# Tuning a minibinder against an IS200-like transposase domain

The surface this binder covers is a largely helical patch near the C-terminal end of the target sequence, where leucines and aromatic rings lie among charged side chains and neighbouring loops. The target is a transposase IS200-like domain-containing protein from Acidobacteriota, possibly a single domain of it, and the binder is a 71-residue minibinder. Every structure and binding outcome here comes from computation, and none is measured.

Target sequence: MPSPRFPYIPGELQFITSSVYRRAPLFRSERFCRCFADTLAEARKATGSLLIGWVLMPDHFHLLLKPESAEATSRIIQRLKSRTATSILKELRENQDRKWRRKMLARLALPPAVHDESHHRLWQRRFYPYGIYSEKKQLEKLDYMHHNPVARRLVSSPGEWSWSSWRFYFLEDSTLIAMDRVG

Starting binder: MSKKEKLKEEKRRLIERWGKRFGFTLEEFYSGKGPNFKKPSLRFYFFLRLTKIARKIKEEEEEEEEEEEEE

This is the structural model for those sequences.
């Protein structure tokens, strides 16, 4: 079922959460993190949505976007998910001599009753948009995203986690992903 | 010093003052090993202060780009 959240209002920011299928911790792989980051950067450019914040966790991501329309959010998310799924599943399938990759591929396997062209799924089908209407809530979500890796005990400080917008906001570093500010 | 350079120094001084109070160096901050404030209100206030300076730096960069394009 679709997630009942606030309806889209032109000019609002949207906080997006999406998870890897069966919460496989794919993004413990630096190679897959780089694939995600590169794809996110390309998707931002291609769809025209403003990328305000992000964090990539081992088994899910959060984005803070300012879309031009309700359809723009769906486009950037679908593009991101489709392209990362194609690329990452291809690598997992082609390099099964590594135990970790076999485990990840097995976890991503669809049940036999599912009849589609793919026997695997990378992402859960749904994403959970949440509307942001104030600068205070914007900054709170950015803080939440940047500290999520610390809260999950992946690193000791938020700057040690390369896969978030912390470096953009604290170090003015856009080298990984070009990003945007609002207000 | 230019306006942009003055703002970057203001940012550095802010980081140094907070580092002295909360136990991190400028080097640790820029390497990403720096602040892990346990208290969320301190994290938010520090982030707010840095964000205000960063916005001013960005405004100076945009003004510089506009002046170059007019030439």
């Amino acid at each position: 079922m679709p997630s009942p959240r606030f309806p889209y209002i032109p000019g609002e920011l949207q906080f997006i959460t999406s998870s890897v299928y069966r919460r496989a911790p794919l993004f413990r792989s630096e190679r897959f993190c780089r694939c995600f980051a590169d794809t996110l950067a390309e998707a931002r450019k291609a769809t025209g949505s403003l990328l305000i914040g992000w964090v990539l966790m081992p088994d899910h991501f959060h984005l803070l976007l300012k879309p031009e329309s309700a359809e723009a959010t769906s486009r950037i998310i679908q593009r991101l998910k489709s392209r990362t799924a194609t690329s990452i599943l291809k690598e997992l399938r082609e390099n099964q001599d590594r135990k970790w990759r076999r485990k990840m591929l097995a976890r991503l396997a669809l049940p036999p009753a599912v009849h589609d062209e793919s026997h695997h799924r990378l992402w859960q089908r749904r994403f959970y948009p949440y509307g942001i209407y104030s600068e205070k809530k914007q900054l709170e979500k950015l803080d939440y995203m940047h500290h999520n890796p610390v809260a999950r005990r992946l690193v000791s400080s938020p700057g040690e986690w390369s896969w978030s917008s912390w470096r953009f906001y604290f170090l003015e570093d856009s080298t990984l992903i070009a990003m945007d500010r609002v207000g | 010093m230019s306006k942009k350079e003055k703002l970057k120094e203001e940012k550095r001084r802010l980081i140094e003052r907070w580092g002295k109070r909360f136990g991190f160096t400028l080097e640790e901050f820029y390497s990403g090993k720096g602040p892990n404030f346990k208290k969320p209100s301190l994290r938010f206030y520090f982030f707010l202060r840095l964000t205000k300076i960063a916005r001013k730096i960005k405004e100076e960069e945009e003004e510089e780009e506009e002046e170059e394009e007019e030439e």

Each round makes substitutions in the incumbent, the best design so far. Residues numbered up to 71 here are the binder's, and those with higher numbers are the target's.

## Round 1

Q: True or false: the E28D variant and the starting design are predicted to bind about equally?

A: False; the variant is predicted to bind better and becomes the incumbent. The substitution shortens an acidic side chain in helix 2 while keeping its charge. Neither residue makes steady contact with the target, so the contacts do not explain the gain.

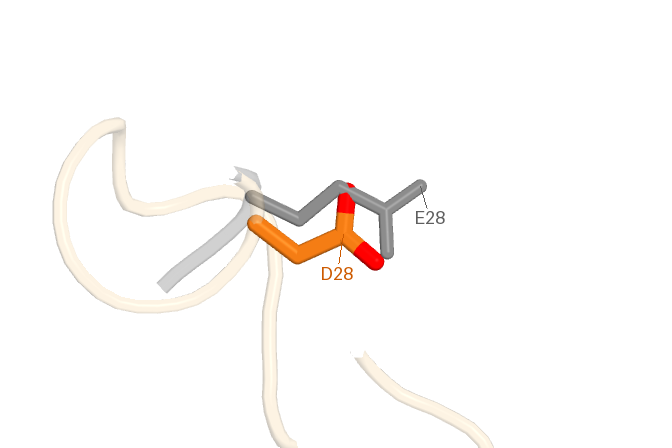
E28D, with the old side chain gray and the new one orange; target residues, blue in close-ups, are too distant to appear here. Throughout, dashed lines are the polar contacts of just the one model drawn; a bond that most other predictions lack is treated as absent in the text.

## Round 2

Q: Is R43W with A54P expected to enhance affinity, reduce it or leave it level?

A: Predicted affinity falls sharply, and no reliable binding pose emerges. In the incumbent, R43 in helix 3 forms a salt bridge with target D143 and a hydrogen bond to H147. Tryptophan cannot supply that charge. A54 only grazes the target, but proline there could disrupt helix 3, so either substitution may be responsible.

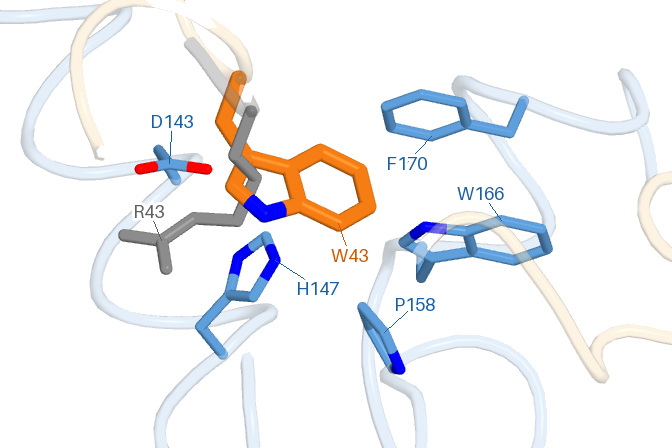
R43W beside target D143, H147, P158, W166 and F170.

## Round 3

Q: Could G32A boost the binder's predicted affinity?

A: No, modelled binding is far weaker, with no dependable placement on the target. The backbone of loop residue G32 hydrogen-bonds to target S157 and E160. Glycine permits close approach and unusual backbone angles, so even an added methyl group may strain this arrangement.

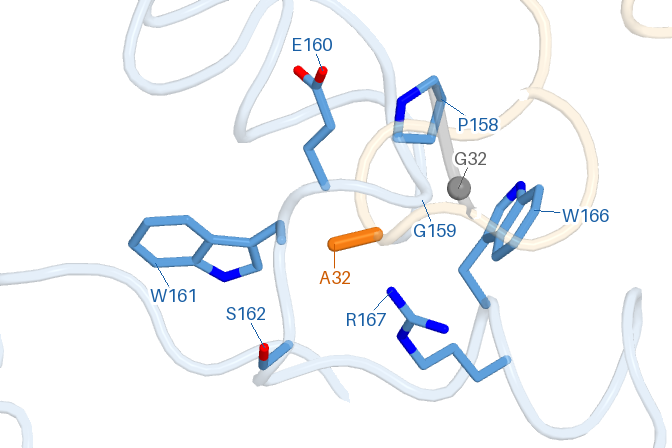
G32A laid onto the incumbent's pose, near target P158, G159, E160 and W166.

## Round 4

Q: A variant with F29Y, F47S and A54E roughly matches the incumbent in predicted binding. True or false?

A: False; it is predicted to bind far worse, and its pose is uncertain. F29 in helix 2 normally rests against target F170 and L171, while F47 in helix 3 nestles among L139, L142, Y169 and F170. Serine removes much of that nonpolar surface, a plausible cause, though the new hydroxyl at 29 and the acid at 54, near target E172, could also matter.

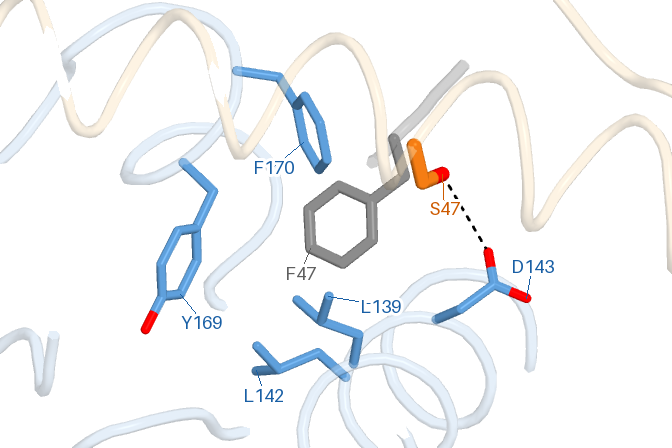
F47S among target L139, L142, D143, Y169 and F170.

## Round 5

Q: Do F29L, Y30G and L50A together rate as enhancing, reducing or neutral for predicted affinity?

A: Strongly reducing, with no convincing complex predicted. In the incumbent, F29 and Y30 in helix 2 and L50 in helix 3 together cover target F170 and L171. Shrinking all three probably leaves this hydrophobic patch poorly covered, although their shares cannot be separated.

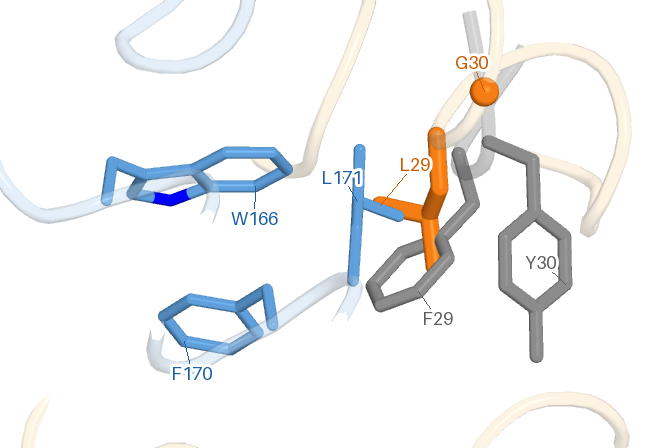
F29L and Y30G facing target W166, F170 and L171.

## Round 6

Q: Might R43L, F47E and R55A tighten modelled binding?

A: No, predicted binding drops steeply and the binder finds no settled position. These helix 3 substitutions remove the arginines that pair with target D143 and E135, and put a carboxylate where the F47 ring meets nonpolar side chains. Any of them could be costly.

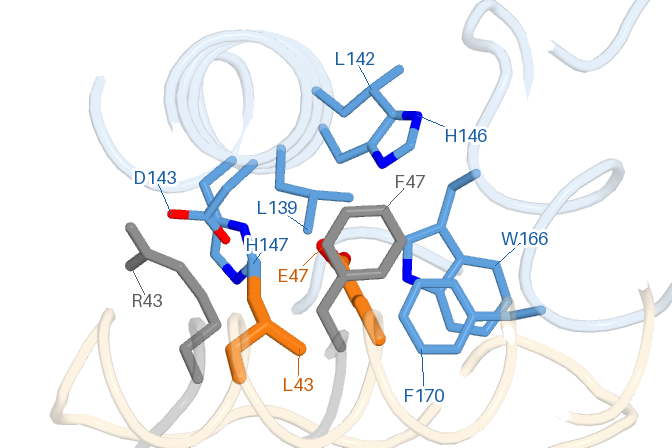
F47E and R43L near target L139, L142, D143, H147 and F170.

## Round 7

Q: True or false: L50S leaves predicted binding about where it is?

A: False; the variant is predicted to bind worse. L50 leans on target F170, which the small, polar serine scarcely reaches. New contacts appear, from F29 to W166, T51 to Y169 and A54 to E172, while the R55 salt bridge to E135 disappears. The additions apparently fail to offset the losses.

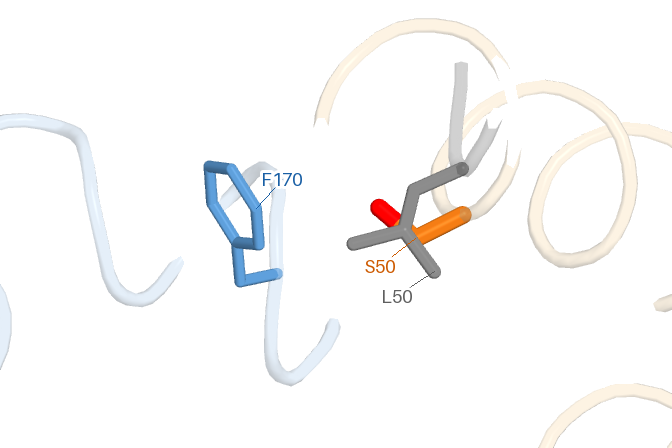
L50S next to target F170.

## Round 8

Q: Classify the predicted effect of K11N on affinity: enhancing, reducing or neutral?

A: Reducing, by a wide margin, and the predicted pose is unreliable. K11 reaches from helix 1 to hydrogen-bond with the backbone of target F170 and form a salt bridge with E172. Asparagine is uncharged and probably too short to do the same job.

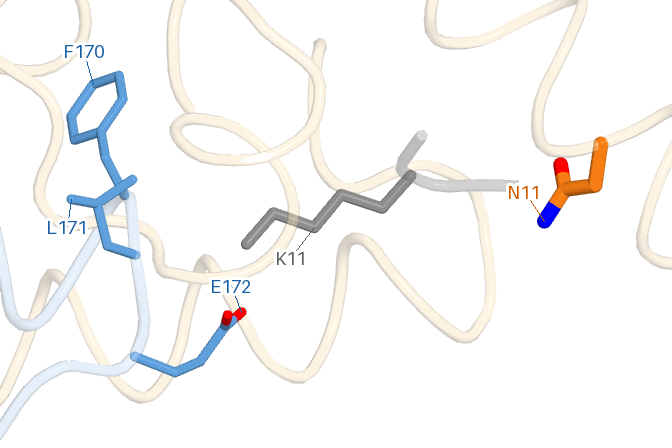
K11N laid onto the incumbent's pose, with target F170, L171 and E172.

## Round 9

Q: Could F44Y with R55K raise computed affinity?

A: Yes, the pair is predicted to bind better and joins E28D in the incumbent. In helix 3, F44 lies against target L139, E140 and D143, whereas Y44 meets K136 and L139. Its hydroxyl may suit these partly charged surroundings. K55 touches G183 in place of the arginine's salt bridge to E135. Neither substitution can be credited alone.

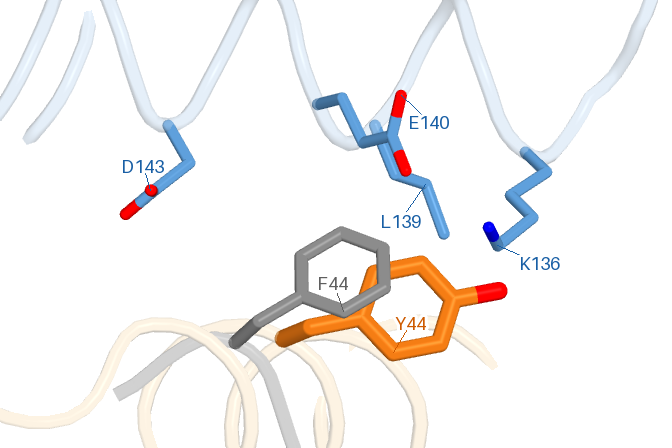
F44Y beside target K136, L139, E140 and D143.

## Round 10

Q: The F29V variant and the incumbent have similar predicted affinity. True or false?

A: False; predicted binding is much weaker. F29 presses against target F170 and L171, but valine only brushes W166 and L171. Being hydrophobic seems insufficient here without the ring's reach.

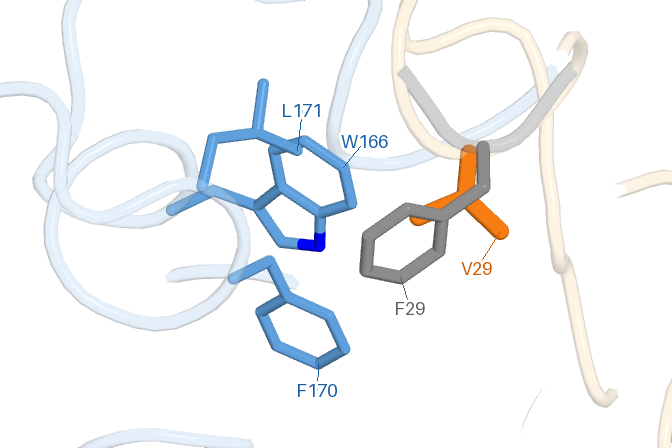
F29V opposite target W166, F170 and L171.

## Round 11

Q: Is the combination of G32A, E59K and E66R predicted to be favorable, unfavorable or neutral for binding?

A: Highly unfavorable, with no trustworthy complex modelled. E59 and E66 in helix 3 have no lasting target contacts, while G32 hydrogen-bonds to target S157 and E160. Round 3 makes alanine the likely cause, without clearing the charge reversals.

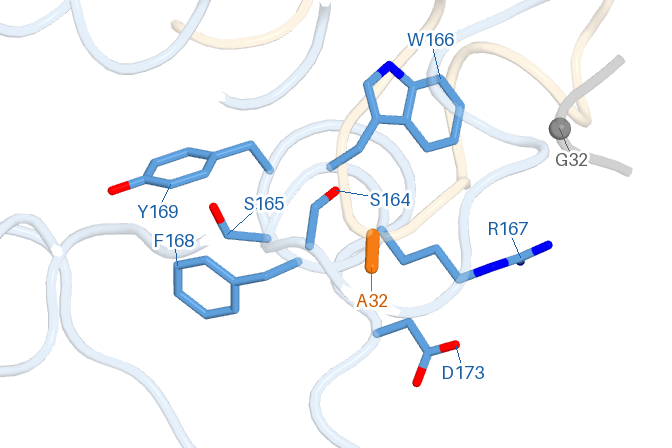
G32A superimposed on the incumbent's pose, near target S164, S165, W166 and R167.

## Round 12

Q: Might G32A alone strengthen predicted binding now that Y44 and K55 are present?

A: No, it is again predicted to bind far worse, without a well-defined pose. Changing the glycine that bonds to target S157 and E160 is enough for a large loss, even with E59 and E66 intact.

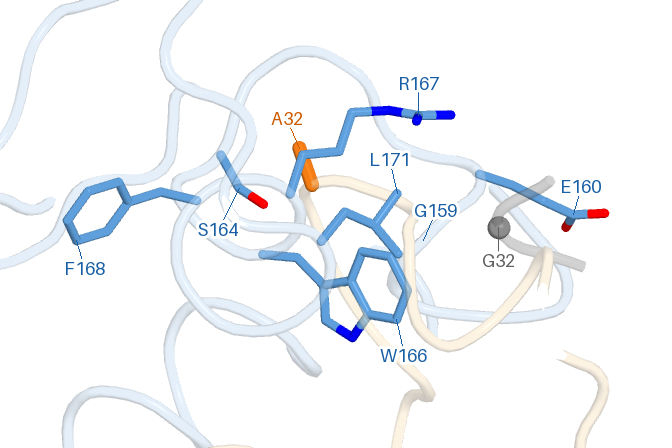
G32A placed on the incumbent's pose, beside target G159, E160, W166 and L171.

## Round 13

Q: True or false: F29N makes little difference to modelled binding?

A: False; predicted affinity plunges and the binder's placement is unclear. A small polar amide replaces the ring lying on target F170 and L171. Together with the valine result, this suggests a need for a large nonpolar side chain.

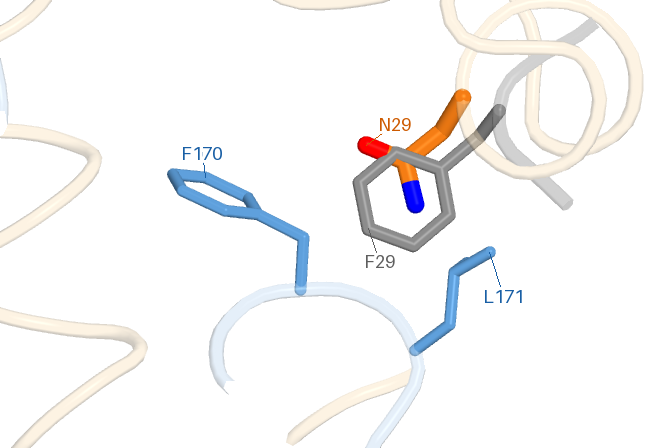
F29N alongside target F170 and L171.

## Round 14

Q: Are L50M, T51N and A54G together expected to enhance, reduce or preserve affinity?

A: They enhance predicted affinity, and all three helix 3 substitutions enter the incumbent. M50 keeps leucine's contact with target F170. Where T51 has no steady partner, N51 touches L139 and hydrogen-bonds to R181. Position 54 stays at the fringe. Elsewhere, F29 gains contact with W166, N36 with S156 and F47 with D143, while K55 leaves G183. The new hydrogen bond may help, but its contribution is not isolated.

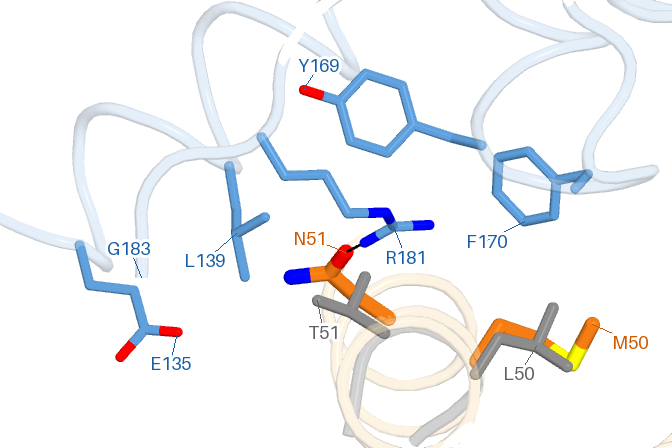
T51N and L50M with target E135, L139, Y169, F170, R181 and G183.

## Round 15

Q: Could G32A improve predicted affinity in this new incumbent?

A: No, it is predicted to bind worse, though the penalty is milder than before. A32 keeps the backbone hydrogen bond with target E160 and touches G159, but loses the bond to S157. F47 also loses contact with D143. This binder seems to accommodate the methyl group, at a price.

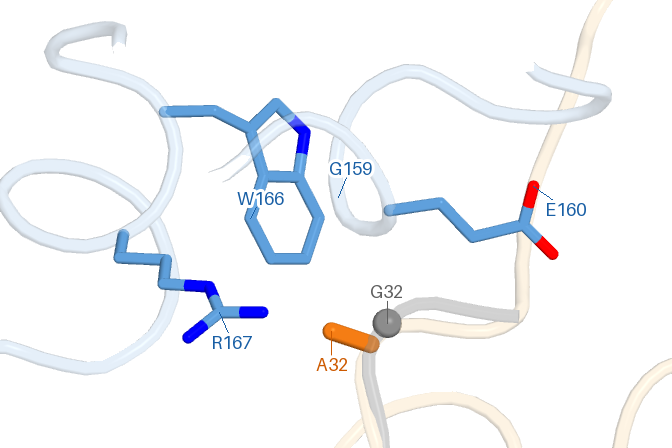
G32A near target G159, E160, W166 and R167.

## Round 16

Q: G32A with K58E is predicted to bind about as well as the incumbent. True or false?

A: False; computed binding is far worse, with no reliable pose. Besides altering the loop that meets target S157 and E160, this reverses the charge of K58, which lies against target R181 from helix 3. The loss exceeds that of G32A alone, suggesting added harm from glutamate, even though it might be expected to attract arginine.

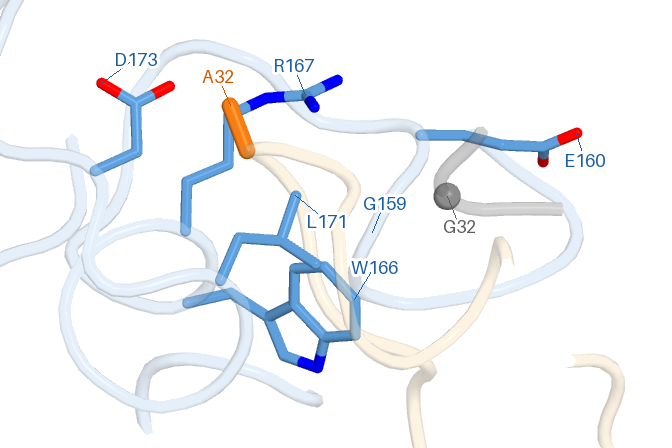
G32A overlaid on the incumbent's pose, with target G159, E160, W166 and R167.

## Round 17

Q: How should G32A with L48K be classed for predicted affinity: enhancing, reducing or neutral?

A: Greatly reducing, and the modelled complex is doubtful. L48 in helix 3 sits against target L139. Lysine brings a charge to this nonpolar contact, which plausibly compounds the cost of losing the loop glycine.

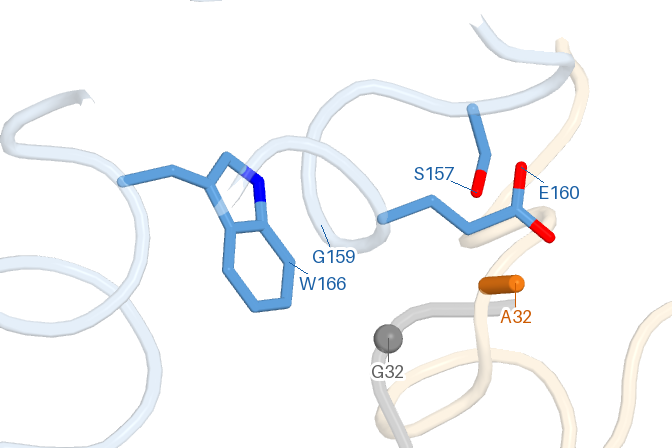
G32A set onto the incumbent's pose, by target S157, G159, E160 and W166.

## Round 18

Q: Could G32A, L48K and K58E together boost predicted binding?

A: No, the variant is predicted to bind far worse and cannot be placed with confidence. It alters the residues meeting target S157, E160, L139 and R181 at once, with no sign that the two charge changes compensate for each other.

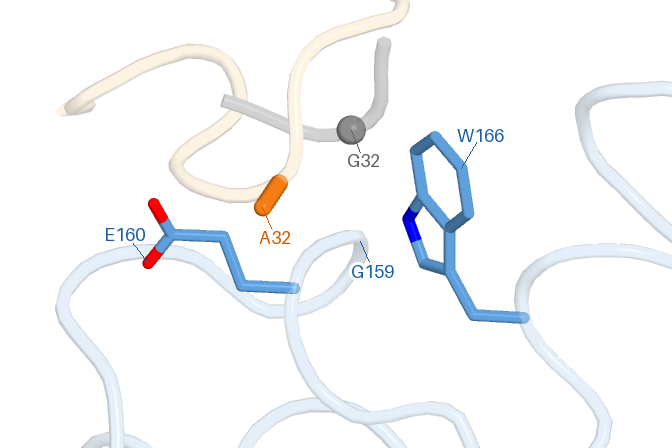
G32A laid onto the incumbent's pose, next to target G159, E160 and W166.

## What this target wants

The best design is the round 14 variant, carrying E28D, F44Y, L50M, T51N, A54G and R55K. It is predicted to bind far better than the start, with a confidently modelled interface.

Final binder: MSKKEKLKEEKRRLIERWGKRFGFTLEDFYSGKGPNFKKPSLRYYFFLRMNKIGKKIKEEEEEEEEEEEEE

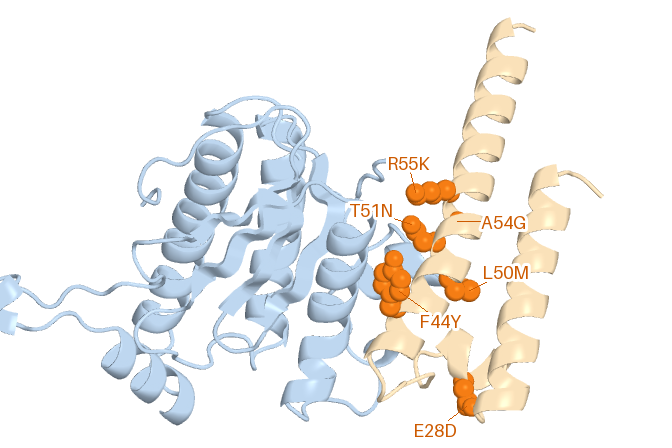
The final complex, with the target pale blue, the binder pale orange and side chains that differ from the start as orange spheres.

The predictions favor large hydrophobic side chains around target F170 and L171, supplied by binder F29, Y30, F46, F47 and M50. Single substitutions support keeping the ring at 29 and a sizeable nonpolar residue at 50, where both leucine and methionine appear to fit. F47 also reaches target L139, alongside Y44 and L48, though these positions are changed only in combinations.

Around that core, they favor a long positive side chain at 11 for target E172, and glycine at 32 for backbone bonds to S157 and E160. The final model also pairs R43 with D143, N51 with R181 and K55 with E135, although the last contact varies between models.

They disfavor shrinking the hydrophobic core or putting charges in it, replacing K11 with a short neutral residue, and adding even a methyl group at position 32.